Designing a minibinder against a ChsH2 OB-fold protein

The target is a ChsH2 C-terminal OB-fold domain-containing protein from Chloroflexota.

Target sequence: MINEYKNGLTKNRIIGALCPKCETKFLLPRPICNVCNNNNLEHIELSGKGVVIGFTQVAVVPTKMSKIGFSAENPYWTCIVALEEGINIPAVLNVTGIDSFKQPFIGMKVSAVFGRENRIYFEPI

Starting binder sequence: QYIQRHYWKVDGKLYYLKLIFEVEKDKNGNPVPKILKAEAEVNGKKVTIKSDSLTEDGLKEALKKIGAKEKSFEIVLQFLKFFLFNN

Predicted structure:
């Protein structure tokens, strides 16, 4: 299941699951619906589009993120995105712009971007 | 000490979680947070959660006391998991 998700990311696809019995959707492919215990879930492709429903400015930048240019002087954001499908997904939010005061806000429309190292982050639409 | 602030909105209510922490280094020299306490707020009601109560159940119980809805538990747990395991 995790390999199917990772393989989808290499193809710029977000693969989740749908339980056809109770219609619950999941971010990751899984063998069993944890709502109704149905064991025949379908793979679905998620749109990667949604709105920010929460955000965080990262106070201490990990070494991995500092290698790509983030610092105390150039901080980065994480967010929770409510996808159009009704699934929440946490990710890095890349708010790029020409001014330093741009910051996320609740309700900001965003879309998924597939970066290096098999990762999803979001950018404003 | 360091402070990290989380903001989110559920059903028109704005939620806030402040994590207060120290920074340690792992075996590779990467900064890793050591959470000392958390402070949560919704609609002006506040609660402090000390590190020994900063568990999934402790956070849920504290958030219930200040009027948090069940949807917020999932969101705040996603923030904590992302913060503690992916940053």
């Amino acid at each position: 299941m995790i390999n199917e998700y990772k393989n989808g990311l290499t193809k710029n696809r977000i693969i989740g699951a749908l339980c056809p019995k109770c219609e619950t959707k999941f971010l990751l492919p899984r063998p069993i619906c944890n709502v109704c215990n149905n064991n025949n879930l379908e793979h679905i492709e998620l749109s990667g589009k949604g709105v920010v429903i929460g955000f965080t400015q990262v106070a201490v930048v990990p070494t991995k993120m500092s290698k790509i240019g983030f610092s105390a002087e150039n901080p980065y954001w994480t967010c929770i995105v409510a996808l159009e499908e009704g699934i929440n997904i946490p990710a890095v939010l890349n708010v790029t712009g020409i001014d330093s005061f741009k910051q996320p806000f609740i309700g900001m429309k965003v879309s998924a971007v597939f970066g290096r190292e098999n990762r999803i982050y979001f950018e404003p639409i | 000490q360091y402070i990290q602030r989380h903001y989110w909105k559920v059903d028109g209510k704005l939620y806030y979680l402040k994590l207060i922490f120290e920074v340690e280094k792992d075996k590779n020299g990467n900064p890793v947070p050591k959470i000392l306490k958390a402070e949560a707020e919704v609609n002006g009601k506040k609660v402090t959660i000390k590190s020994d109560s900063l568990t999934e159940d402790g956070l849920k119980e504290a958030l219930k006391k200040i009027g948090a809805k069940e949807k917020s538990f999932e969101i705040v747990l996603q923030f904590l998991k992302f913060f503690l395991f992916n940053n």

Every structure and every effect on binding described here comes from a computer prediction, not a measurement.

Design 1. What does G29H/I75K do to the starting binder, our first incumbent?

Result: The pair is predicted to weaken binding. Binder G29 has no stable partner, while I75, on helix 2, rests against target I53. The variant cannot be placed reliably on the target. A charge beside that hydrophobic side chain is a plausible cost, but neither substitution is tested alone.

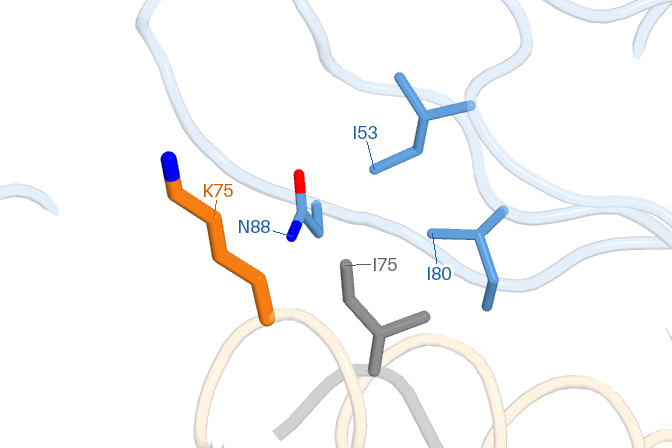
I75K, overlaid on the earlier pose near target I53, I80 and N88, with the old side chain gray, the new one orange and target residues blue. Here and below, any dashes link polar atoms that lie close in one sampled model; the discussion ignores those that don't recur across predictions.

Design 2. How does Y7A/K9R/N30M fare?

Result: Predicted affinity is lower. On binder strand 1, Y7 and K9 form backbone hydrogen bonds with target F55 and I53, and lie against F55 and I106, respectively. Binder N30 has no lasting contact. The variant's position is uncertain, so the loss cannot be traced to any one change.

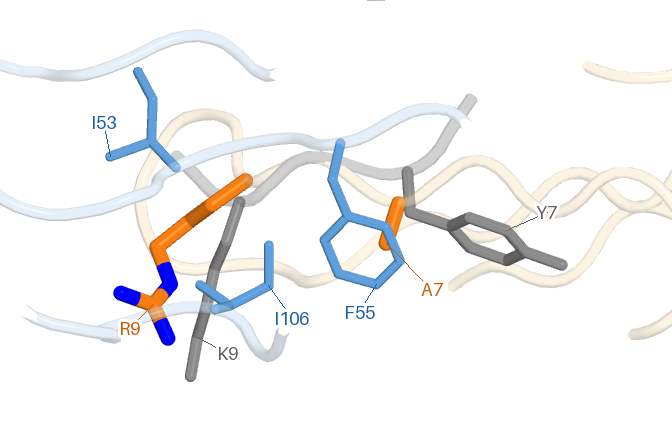
Y7A and K9R beside target I53, F55 and I106.

Design 3. What follows from Y2F/L14I?

Result: These substitutions are predicted to diminish binding. Binder Y2, on strand 1, leans on target V60, and L14, on strand 2, grazes target I106. Both changes are conservative, removing a hydroxyl and moving a branch, yet no dependable complex emerges. The old contacts do not explain why.

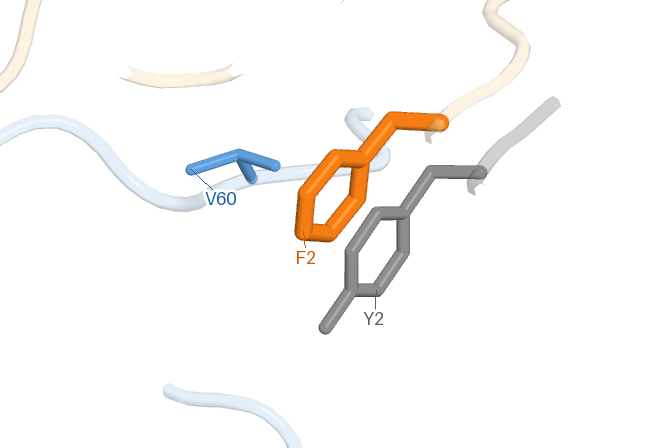
Y2F next to target V60.

Design 4. What is the effect of F79A/F82Y/N87S?

Result: Binding is predicted to weaken. On binder helix 2, F79 covers target G54, F55 and I80, and F82 covers target T78, P90 and A91. Binder loop residue N87 just reaches target P62. Removing one ring and making the other more polar may spoil this largely nonpolar patch, though the new contacts are too uncertain to read.

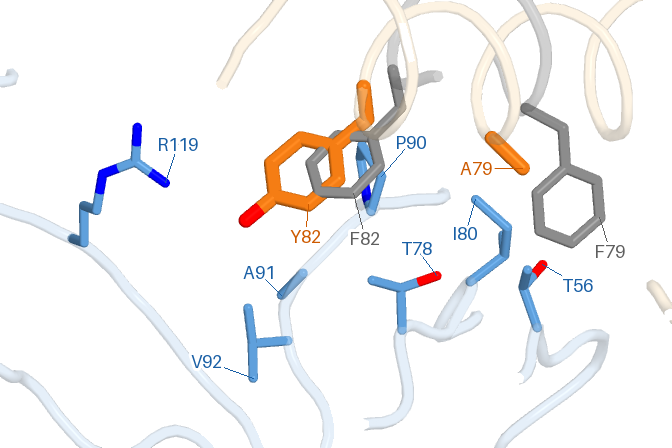
F82Y and F79A among target T56, T78, I80, P90, A91, V92 and R119.

Design 5. How does Y7N/Q78E compare with the incumbent?

Result: Its predicted affinity is lower. The binder gives up the Y7 ring beside target F55 and gains a negative charge on helix 2, where Q78 brushes target I80 and N88. Either could matter, and there is no trustworthy bound structure to separate them.

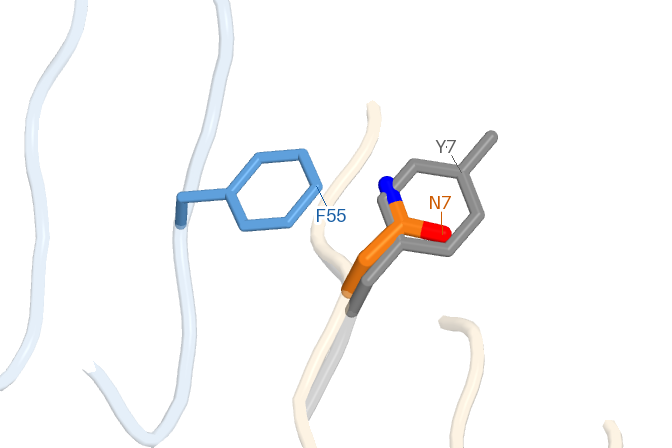
Y7N alongside target F55.

Design 6. What does F79Y do alone?

Result: It is predicted to diminish binding, and the binder's placement becomes unclear. The only addition is a hydroxyl on the ring that meets target G54, F55 and I80. A buried hydroxyl needs both room and a well-placed partner, which this incumbent's arrangement may not offer.

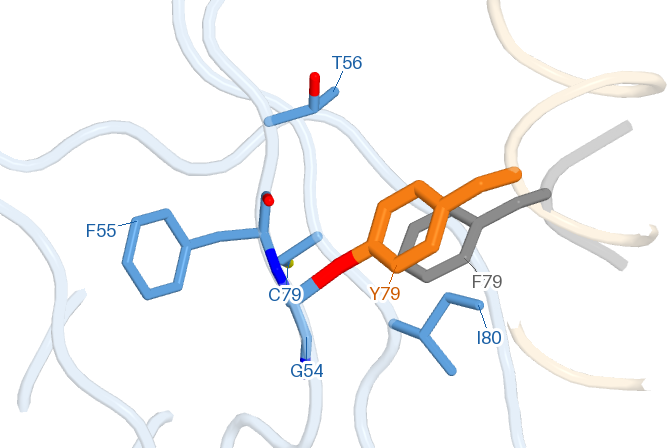
F79Y with target G54, F55, T56, C79 and I80.

Design 7. What happens with H6N?

Result: Predicted affinity falls. Binder H6, on strand 1, both rests on target T56 and hydrogen-bonds to it. Asparagine can also form hydrogen bonds, so the ring's reach or surface may be what is missed, although no reliable arrangement is available to confirm this.

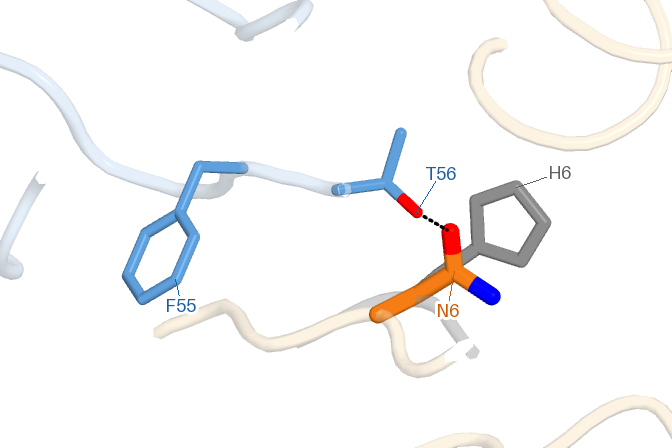
H6N near target F55 and T56.

Design 8. How does the binder respond to Y2S?

Result: The substitution is predicted to weaken binding. Serine is probably too small to cover target V60 as binder Y2 does, but where the variant sits is unresolved. The starting binder remains the incumbent.

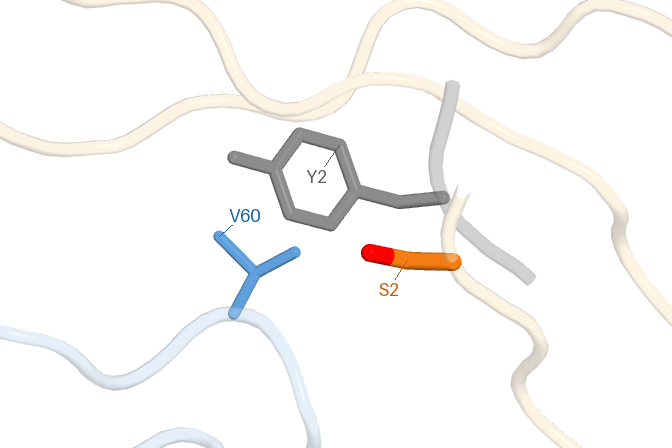
Y2S beside target V60.

Design 9. What comes of R5K/F79L?

Result: Predicted affinity is about the same, and neither substitution is kept. On binder strand 1, K5 skims target F55, T56 and Q57 just as arginine does. Binder L79 retains target I80 but loses G54 and F55, and the hydrogen bond from binder Q4 to the target A59 backbone disappears. A smaller hydrophobic residue thus seems tolerable at position 79, at least in this pairing.

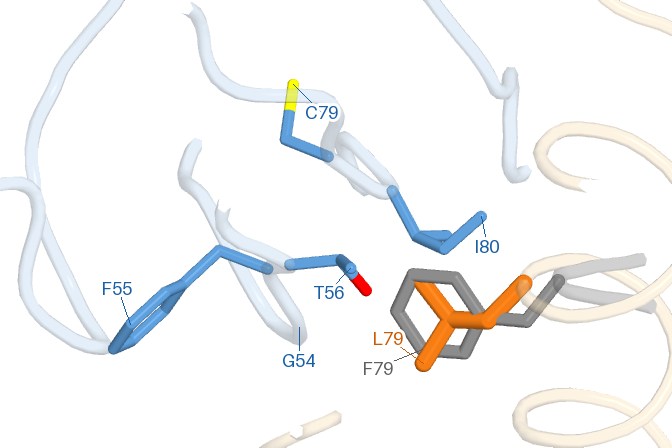
F79L among target G54, F55, T56, C79 and I80.

Design 10. What does L14S/N87H do?

Result: It is predicted to boost binding greatly, and becomes the incumbent. Binder S14 gives up leucine's faint contact with target I106, while H87 settles against target P62, which asparagine only grazes. Elsewhere, binder Y7 gains target I106 and binder Q78 hydrogen-bonds to the target N88 backbone, while the bonds from binder Q4 to target A59 and binder H6 to target T56 are lost. Rings often stack well on proline, making H87 an attractive explanation, but its share cannot be separated from that of S14.

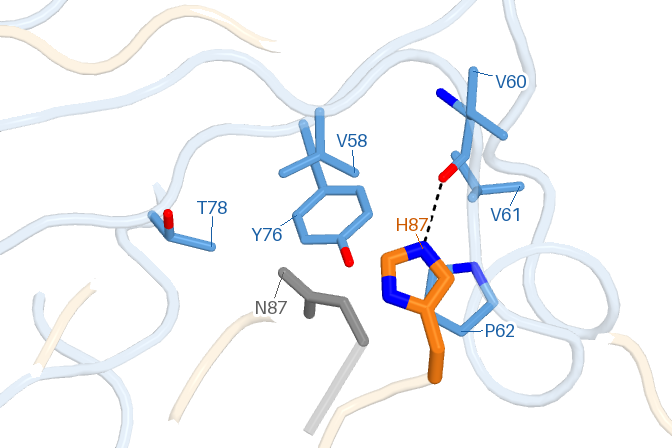
N87H with target V58, V60, V61, P62, Y76 and T78.

Design 11. How does F79Y fare on this incumbent?

Result: Predicted affinity is much lower. Binder F79 still lies against target G54, F55 and I80, and the tyrosine variant again has no convincing placement. The changes at binder positions 14 and 87 apparently do nothing to accommodate the hydroxyl.

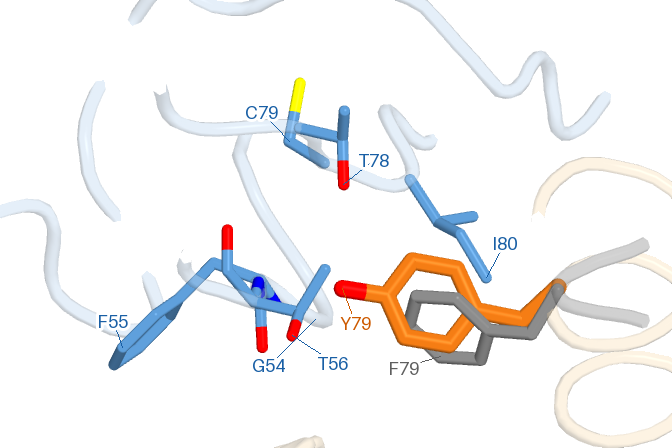
F79Y near target G54, F55, T56, T78, C79 and I80.

Design 12. What is the effect of Y7R/F82M/H87D?

Result: The combination is predicted to diminish binding. Binder R7 keeps the backbone bond and contact with target F55 but loses I106. Binder M82 holds target T78 and P90 but loses A91, and binder D87 trades target P62 for a salt bridge with K64. Binder Q4 regains its bond to target A59, and binder V23 and Q78 pick up target V60 and I80. These gains seem insufficient to repay the loss of three rings, though no single substitution can be blamed.

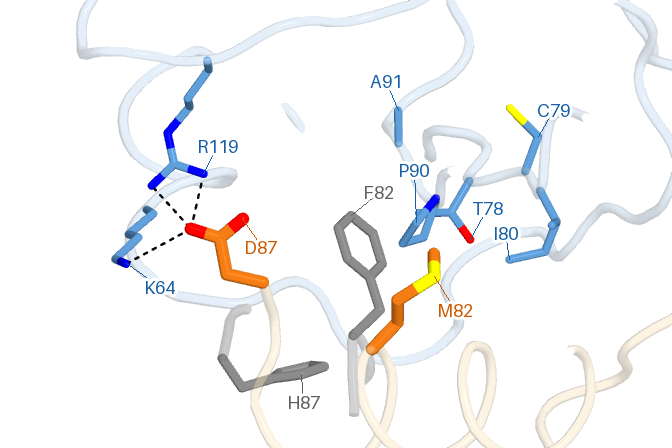
F82M and H87D with target K64, T78, C79, I80, P90, A91 and R119.

Design 13. What happens with Y2H/Y7R?

Result: Predicted binding is essentially unchanged, so the incumbent stays. Binder H2 takes over the contact with target V60, and binder R7 again keeps its backbone bond and contact with target F55 while losing I106. Histidine's ring and arginine's long stem may be adequate stand-ins for the tyrosines. This suggests that the loss in design 12 owes more to position 82 or 87.

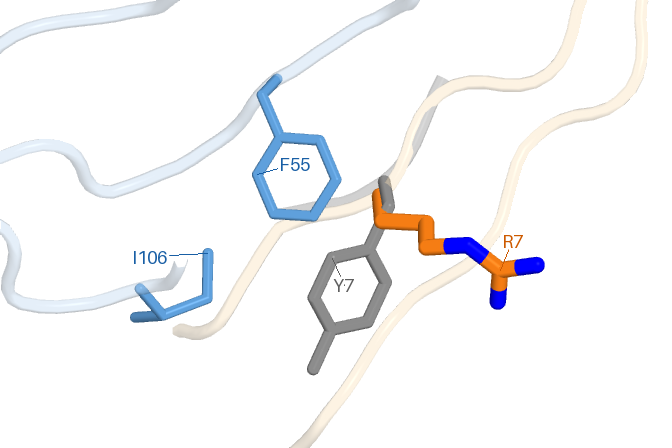
Y7R beside target F55 and I106.

Design 14. What follows from Q4S?

Result: It is predicted to strengthen binding, and joins L14S/N87H in the incumbent. Binder Q4 rests on target T56, whereas serine only brushes T56 and Q57. Around it, however, binder I3 and R5 gain backbone hydrogen bonds with target A59 and Q57, and binder H6 recovers its bond to T56. Binder K9 loses its backbone bond to target I53, and binder Y7 and F21 lose target I106 and V60. The shorter side chain plausibly lets this stretch of strand 1 pair more closely with the target.

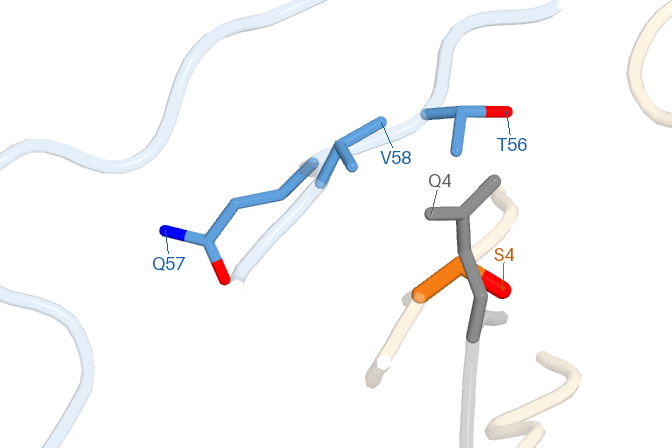
Q4S alongside target T56, Q57 and V58.

Design 15. What does F79Y do with S4 in place?

Result: It is predicted to weaken binding sharply. In this incumbent, binder F79 sits against target T56, V58 and T78. Tyrosine instead contacts target G54, F55, T56, C79 and I80, hydrogen-bonding to the backbones of G54, F55 and I80, while binder F83 gains target Y76. These contacts look favorable and do not account for the drop, a reminder that extra hydrogen bonds need not raise predicted affinity.

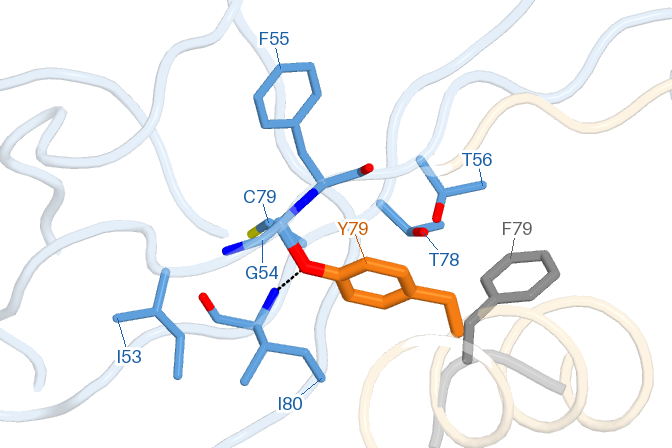
F79Y among target I53, G54, F55, T56, T78, C79 and I80.

Design 16. How does I3L/Y7A/Q78S compare?

Result: Predicted affinity is lower. Binder L3 keeps the backbone bond to target A59, but its side chain moves from A59 to V61 and F70. Binder A7 retains both the backbone bond and contact with target F55, while binder S78 hardly reaches target I80, on which glutamine rests. Since both backbone bonds survive, reduced side-chain coverage is a possible cause.

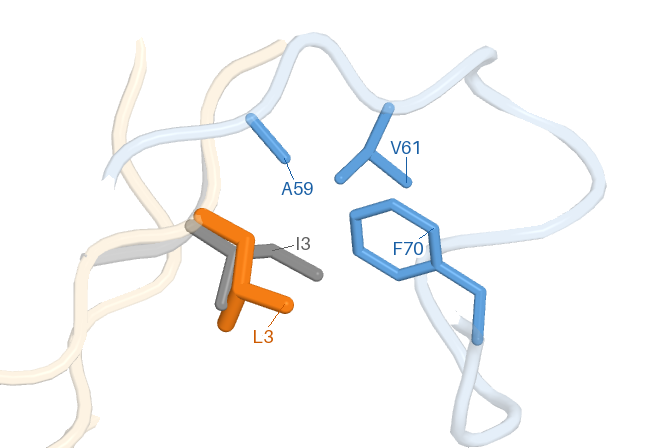
I3L near target A59, V61 and F70.

Design 17. What comes of S4Q/Q78M/F79Y?

Result: Together they are predicted to boost binding, and all three pass into the incumbent, undoing Q4S. Binder Q4 returns to target T56, and binder M78 extends beyond target I80 to N88, I89 and P90. Binder Y79 leaves the phenylalanine's site at target T56, V58 and T78 to rest on I80 and hydrogen-bond to the F55 backbone.

The whole binder shifts. Its K9 regains the backbone bond to target I53, its F21 returns to target V60, and its H87 bonds to the V60 backbone, while the hydrogen bonds gained in design 14 are lost. Flexible, nonpolar methionine may seat helix 2 in a way that suits tyrosine, but only the combination can take the credit.

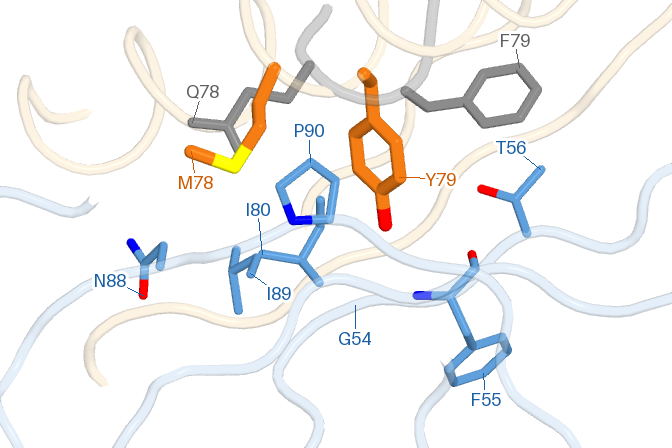
F79Y and Q78M with target G54, F55, T56, I80, N88, I89 and P90.

Design 18. What is the effect of M78Y?

Result: Predicted affinity is far lower, and methionine stays. Binder Y78 keeps only target P90, losing I80, N88 and I89. Binder H87 loses its bond to target V60, although binder H6 bonds to target T56 again and binder I75 reaches target I80. The rigid ring probably cannot follow this surface as methionine does.

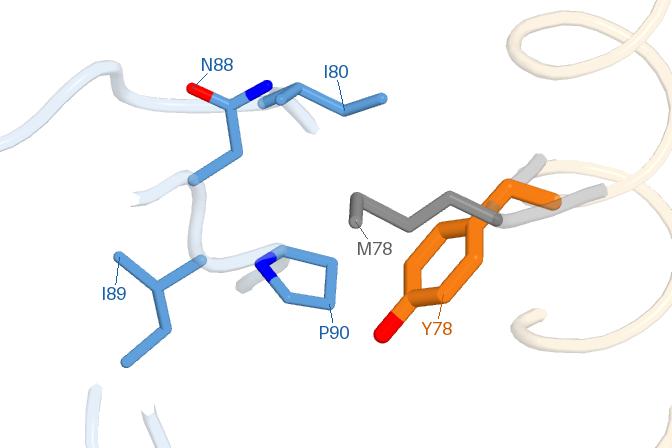
M78Y beside target I80, N88, I89 and P90.

The best binder overall is design 17, which differs from the start by L14S/Q78M/F79Y/N87H. Its predicted affinity is much higher than the starting binder's, and its interface is modelled with confidence.

Final binder sequence: QYIQRHYWKVDGKSYYLKLIFEVEKDKNGNPVPKILKAEAEVNGKKVTIKSDSLTEDGLKEALKKIGAKEKSFEIVLMYLKFFLFNH

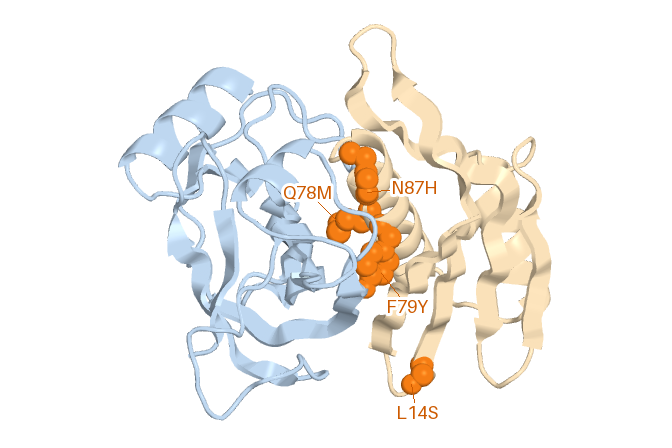
The whole final complex, with the target pale blue, the binder pale orange and side chains that differ from the start as orange spheres.

The predictions favor a binder whose strand 1 pairs with the target's backbone, here through binder Y7 and K9 opposite target F55 and I53. Binder position 2 covers target V60, helped by binder F21, and suits tyrosine or, alongside Y7R, histidine. Position 6 prefers histidine to asparagine against target T56. Position 4 depends on context: serine helps as a single change, yet the best design carries glutamine.

On helix 2, the predictions favor flexible, hydrophobic M78 across target I80, N88, I89 and P90, and retain F82 over target T78, P90 and A91. Binder position 79 suits a sizeable hydrophobic side chain, with tyrosine favored only in the company of S4Q/Q78M. In the binder's terminal loop, H87, introduced with L14S, lies against target P62 and bonds to the V60 backbone, while binder N86 hydrogen-bonds to target K64.

The substitutions to avoid, by these predictions, are Y2S, H6N, M78Y and F79Y on its own. Charges at binder positions 75, 78 and 87, small residues at 7, 78 and 79, and replacements for F82 also deserve caution, though the evidence against them comes only from combined changes.